# Designing an antibody against death domain-associated protein 6

The target is a helical segment of human death domain-associated protein 6 (DAXX). The site spans two stretches of its sequence, each combining helix and loop.

Target sequence: GPLGSGKKCYKLENEKLFEEFLELCKMQTADHPEVVPFLYNRQQRAHSLFLASAEFCNILSRVLSRARSRPAKLYVYINELCTVLKAHSAKKKLN

Starting antibody Fv: VH: QVQLQESGPGLVKPSETLSLTCTVSGGSISSQNVWWTWIRQSPGKGLEWIGHIIYSIGTSYNPSLKSRLTISIDTSKTQFSLKLSSVTAADTAIYYCVRDDLKLDTAIWGQGTMVTVSS VL: DIQMTQSPSSLSASVGDRVTITCQASQDVKKDLNWYQQKPGKAPKLLIYDATSLATGVPSRFSGSGSGTDFTFTISSLQPEDIATYFCQHLSSSRSAFGGGTKVEIK

The prefixes H: and L: mark heavy- and light-chain residues, numbered sequentially along each chain; target residues have no prefix. All structures and outcomes here are computed, not measured, and real binding may differ. Each variant is built from and compared with the parent, the best design so far.

## Variant 1

In the model, do D to W at position H:105 and S to N at L:93 tighten or loosen the complex?

Result: They greatly loosen the modelled complex. H:D105 forms a salt bridge with K73 that tryptophan cannot make. That loss may matter, but the variant cannot be placed reliably.

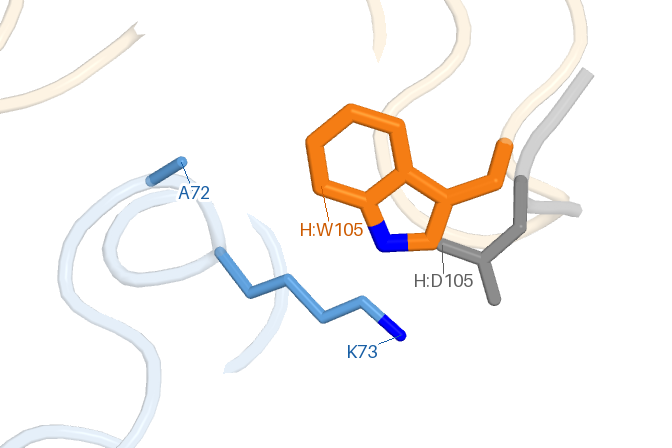
D to W at H:105 near A72 and K73, with the old side chain gray, the new one orange and target residues blue. Throughout, dashed lines are the polar contacts of just the one model drawn; the text goes by what most predictions agree on, which may be fewer bonds.

## Variant 2

Do S to K at H:60, K to Y at H:103, L to N at L:91 and R to S at L:95 weaken or strengthen binding?

Result: Predicted binding weakens sharply. Of the original residues, only H:K103 makes substantial contact, against V76. No dependable arrangement emerges, leaving the cause open.

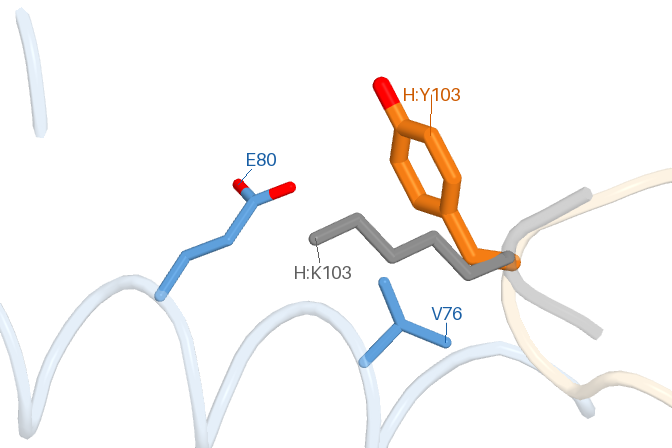
K to Y at H:103, overlaid on the parent's pose near V76 and E80.

## Variant 3

Would G to W at H:58 and D to L at L:50 help or hurt the interaction?

Result: Hurt, the model predicts. Tryptophan lies against H32, E34, V35, F38, Y75 and I78, but H:I57 and H:K103 lose their packing. Leucine still meets R70, without aspartate's salt bridges to R70 and K73. These losses apparently outweigh the added surface.

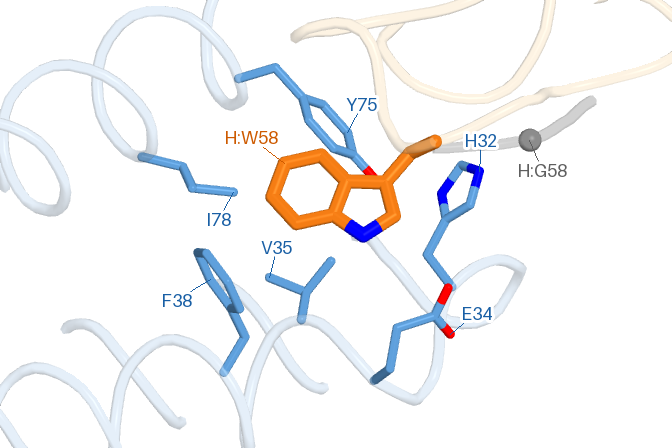
G to W at H:58 among H32, E34, V35, F38, Y75 and I78.

## Variant 4

What consequence do S to A at H:60 and K to S at L:30 have for binding?

Result: Predicted binding becomes weaker. H:60 has no lasting contact either way. The shorter L:S30 keeps P71 but loses S69, and its neighbours' grip on S69 and R70 slips, suggesting that lysine helps seat this loop.

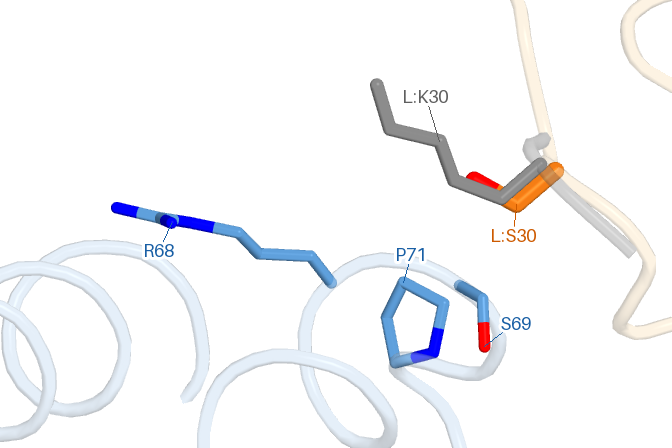
K to S at L:30 near R68, S69 and P71.

## Variant 5

Do N to M at H:33 and D to V at L:32 tighten or loosen the complex?

Result: The modelled complex is far looser, with no trustworthy placement. In the parent, H:N33 hydrogen-bonds to N79 and L:D32 to the A72 backbone. Hydrophobic side chains presumably cannot fill these roles.

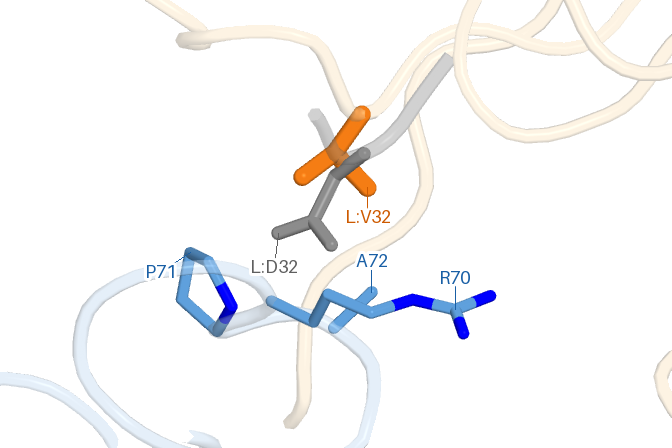
D to V at L:32 near R70, P71 and A72.

## Variant 6

Do N to W at H:33 and D to R at H:105 weaken or strengthen binding?

Result: They greatly weaken predicted binding. The new geometry is uncertain, but arginine may repel K73, which aspartate attracts, and tryptophan may crowd asparagine's place beside V76 and N79.

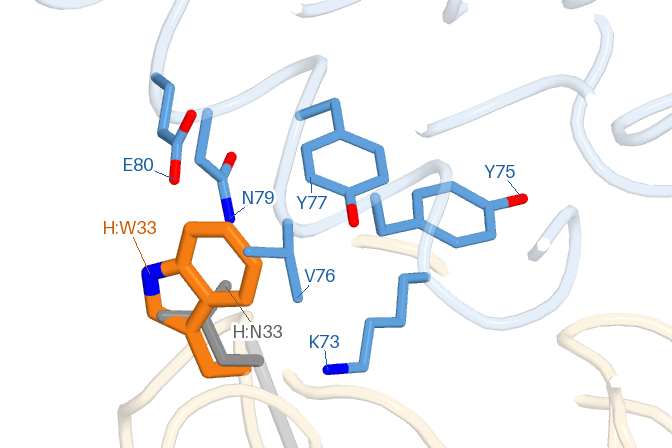
N to W at H:33, overlaid on the parent's pose near Y75, V76 and N79.

## Variant 7

Would K to I at H:103 and D to Q at L:50 help or hurt?

Result: Hurt badly, in the prediction. Isoleucine only grazes V76, where lysine packs. Glutamine stays against R70 but loses the salt bridges, and L:K31 releases S69 and R70. Polarity without charge seems insufficient at L:50.

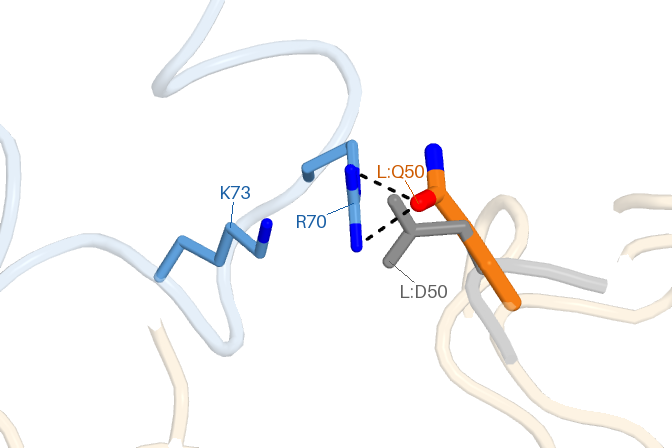
D to Q at L:50 near R70 and K73.

## Variant 8

What consequence do G to R at H:58, T to V at H:59, S to F at H:60 and D to Y at L:50 have?

Result: Predicted binding becomes much weaker. The acid facing R70 and K73 disappears, while a loosely engaged heavy-chain stretch gains bulk. Without a reliable structure, either could be responsible.

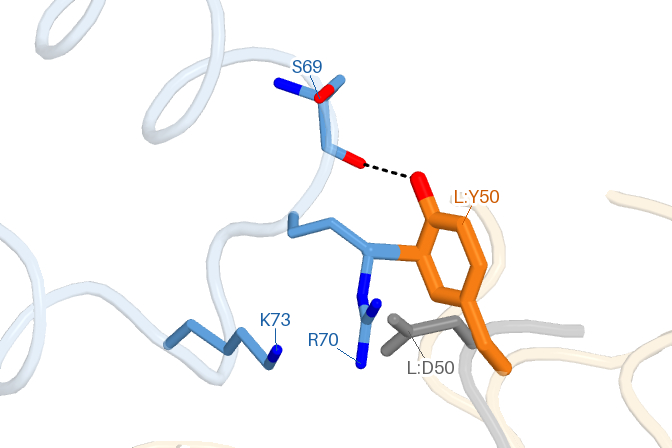
D to Y at L:50 near S69, R70 and K73.

## Variant 9

Do K to G at L:31 and S to I at L:93 tighten or loosen the complex?

Result: They tighten the modelled complex, and this variant becomes the parent. Serine only brushes Q28, whereas isoleucine meets the Y75 ring, a plausible hydrophobic gain. Glycine gives up R70 packing but keeps the backbone hydrogen bond with S69, and L:D50 adds a backbone hydrogen bond to R70.

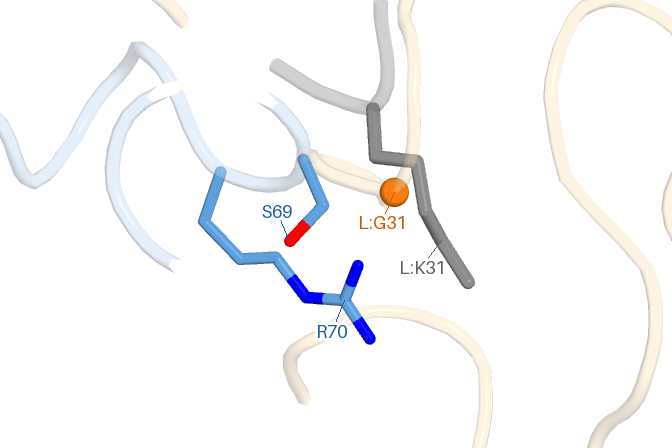
K to G at L:31 near S69 and R70.

## Variant 10

Do L to G at H:102 and I to W at L:93 weaken or strengthen binding?

Result: Predicted binding weakens greatly. Glycine loses leucine's packing against K73. Tryptophan keeps Y75 and reaches T29 and H32, but the antibody shifts and L:K30 leaves S69. The ring may be too large, or the heavy-chain loop too flexible.

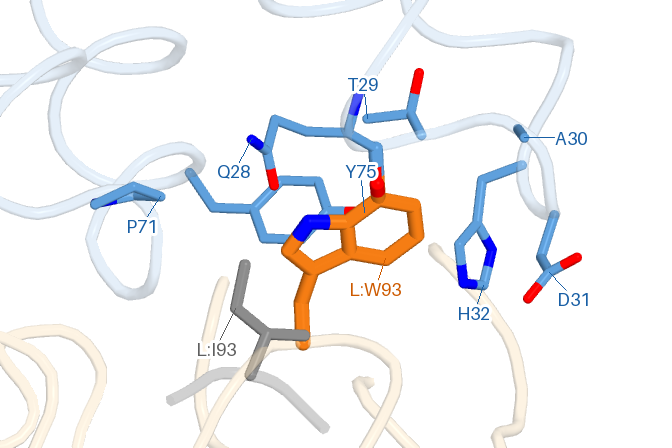
I to W at L:93 near Q28, T29, H32 and Y75.

## Variant 11

Would Q to R at H:32 and S to G at L:92 help or hurt?

Result: Neither, really; predicted binding is about the same, and the parent stays. Both positions remain marginal, H:32 by Y75 and N79 and L:92 by A72. Extra light-chain packing against P71 and A72 brings no evident benefit.

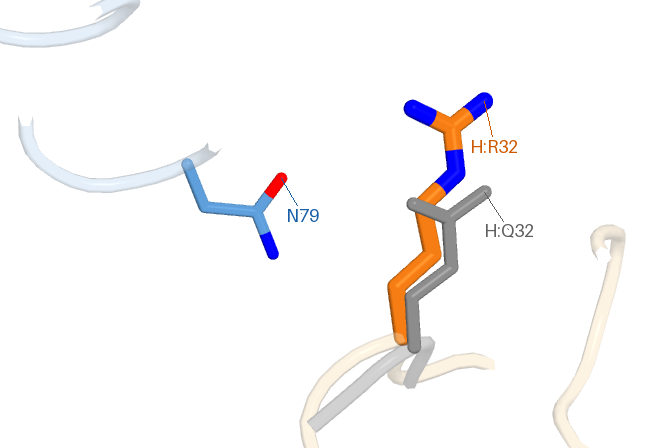
Q to R at H:32 near N79.

## Variant 12

What consequence does S to N at both H:60 and L:94 have for binding?

Result: Predicted binding becomes stronger, and both mutations carry forward. Neither serine has a lasting contact, but the longer H:N60 hydrogen-bonds to target H32, while L:N94 skims D31. H:T59 also bonds to H32 through backbone, H:I54 meets Y75 and L:I93 meets Q28. Together these may offset H:L102 easing off K73.

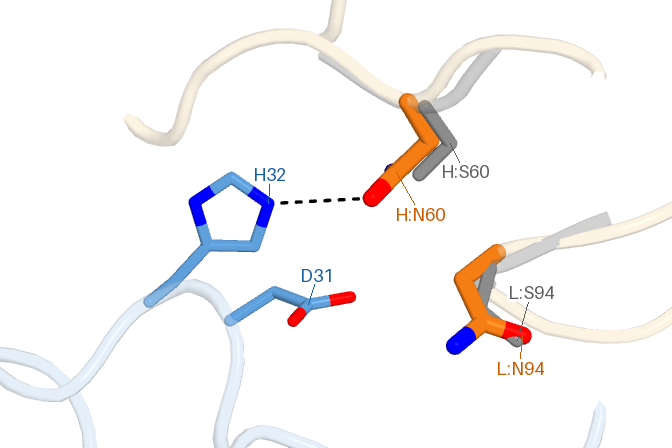
S to N at H:60 and L:94 near D31 and H32, with the old binder overlaid on the new pose.

## Variant 13

Do N to Y at H:33 and N to I at L:94 tighten or loosen the complex?

Result: They loosen the modelled complex. Tyrosine rests against V76 and N79 without asparagine's hydrogen bond, and isoleucine loses touch with D31. The bonds from H:T59 and H:N60 to target H32 vanish too, so lost polar contacts are a likely cause.

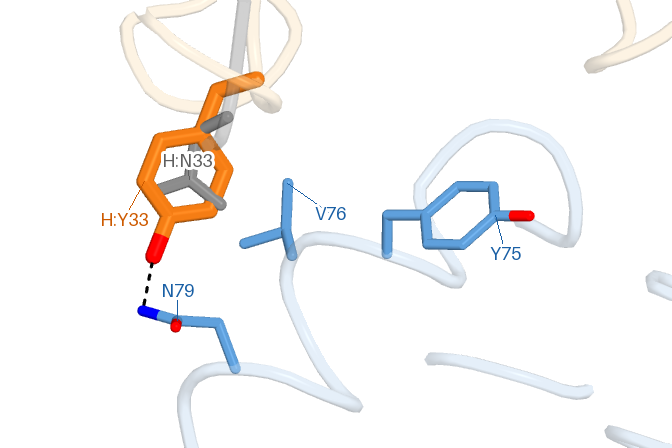
N to Y at H:33 near Y75, V76 and N79.

## Variant 14

Do L to K at H:102 and L to Q at L:91 weaken or strengthen binding?

Result: They weaken predicted binding. Both positions make only glancing contact before and after, but H:K103 loses its V76 packing and L:I93 its A72 packing. Although L:N94 gains a hydrogen bond to D31, the leucines may support their neighbours better than polar residues do.

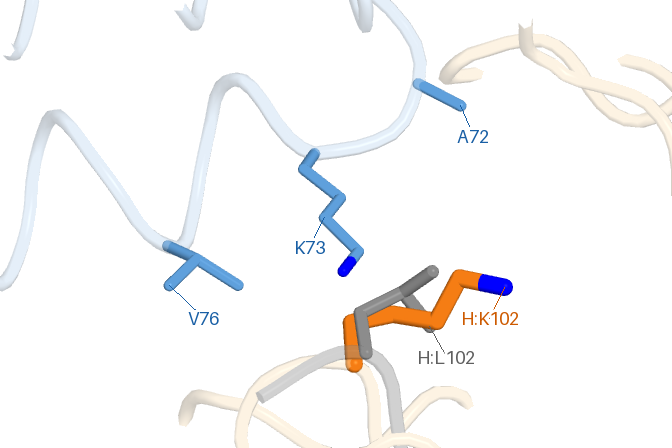
L to K at H:102 near A72, K73 and V76.

## Variant 15

Would Q to R at H:32, W to F at H:35, T to A at H:59 and S to G at L:92 help or hurt?

Result: Help, the model predicts, and all four carry forward. H:R32 gains a backbone hydrogen bond to N79. The smaller H:F35 eases off A72, H:A59 loses the bond to target H32, and L:G92 remains marginal. Meanwhile H:L102 packs against A72 and makes a backbone hydrogen bond to K73, and L:N94 bonds to the Q28 backbone.

The H:32 and L:92 mutations are roughly neutral in variant 11, so the gain may depend on the other two or on the newer parent. Phenylalanine perhaps makes room for H:L102.

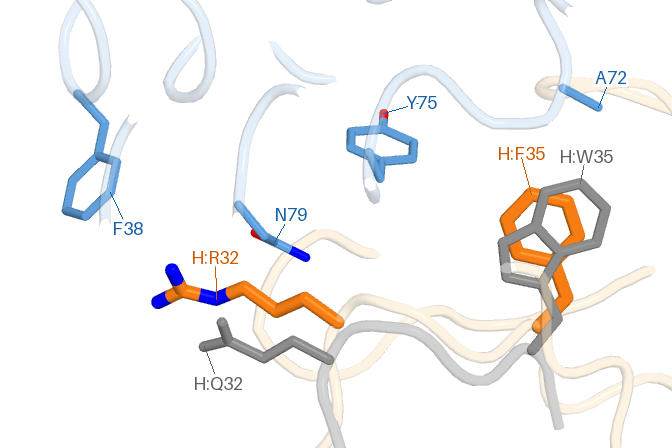
Q to R at H:32 and W to F at H:35 near F38, A72, Y75 and N79.

## Variant 16

What consequence do R to K at H:32 and G to K at L:31 have for binding?

Result: Essentially none; predicted binding is steady, and the parent stays. H:K32 trades the N79 hydrogen bond for packing. L:K31 keeps the S69 backbone bond and lies against R70 despite their like charges, while L:D50 loses its backbone bond there. This tolerance hints that isoleucine contributes more than glycine in variant 9.

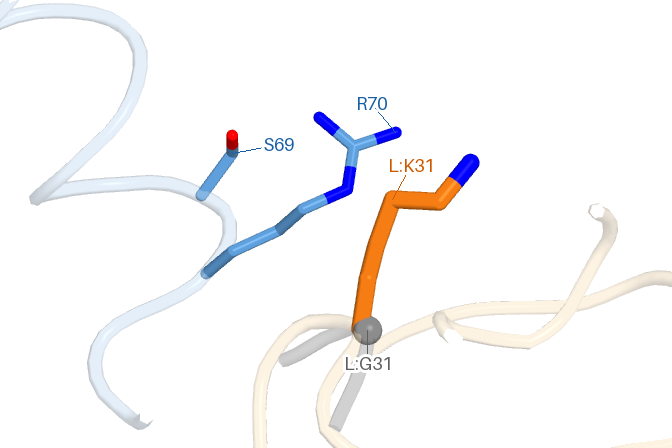
G to K at L:31 near S69 and R70.

## Variant 17

Do K to D at H:103 and D to A at L:32 tighten or loosen the complex?

Result: They greatly loosen the modelled complex. The short H:D103 hardly reaches V76. Alanine loses the packing along R70, P71 and A72 and the hydrogen bond to A72. Nearby backbone bonds to S69 and R70 also disappear, suggesting that L:D32 anchors a wider network.

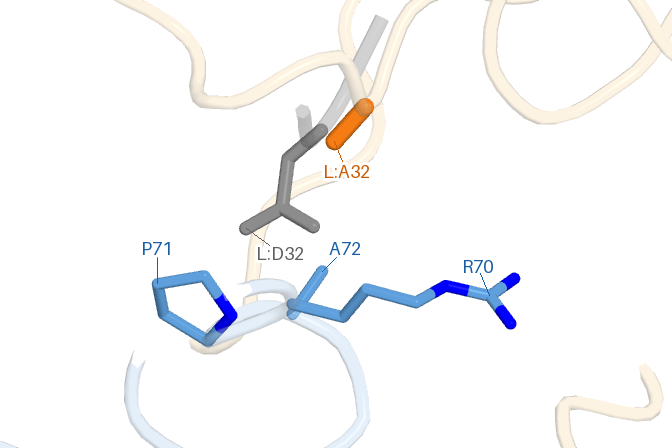
D to A at L:32 near R70, P71 and A72.

## The final design

Variant 15 is the best overall, with a confidently modelled interface and far better predicted binding than the starting antibody.

Final sequence: VH: QVQLQESGPGLVKPSETLSLTCTVSGGSISSRNVFWTWIRQSPGKGLEWIGHIIYSIGANYNPSLKSRLTISIDTSKTQFSLKLSSVTAADTAIYYCVRDDLKLDTAIWGQGTMVTVSS VL: DIQMTQSPSSLSASVGDRVTITCQASQDVKGDLNWYQQKPGKAPKLLIYDATSLATGVPSRFSGSGSGTDFTFTISSLQPEDIATYFCQHLGINRSAFGGGTKVEIK

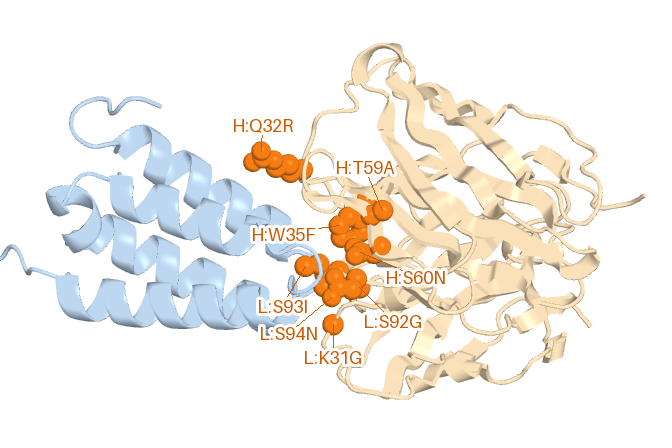
The final complex, with the target pale blue, the binder pale orange and side chains changed from the start as orange spheres.

## What this target wants

The predictions favor acidic residues around the target's basic loop: L:D50 pairing with R70 and K73, H:D105 with K73, and L:D32 bonding to the A72 backbone. Beside them, L:K30 covers P71, while L:31 holds S69 through backbone and accepts glycine or lysine.

They also favor aliphatic packing, with L:I93, H:I54 and H:I57 around Y75, H:L102 against A72 and the long stem of H:K103 against V76. Asparagines suit the polar contacts: H:N33 with N79, H:N60 with target H32 and L:N94 with the Q28 backbone.

The predictions disfavor variants that remove those acids, replace H:N33, H:L102 or H:K103, shorten L:K30, or put tryptophan at H:58 or L:93. Because the mutations come in groups, each single-position preference remains an inference.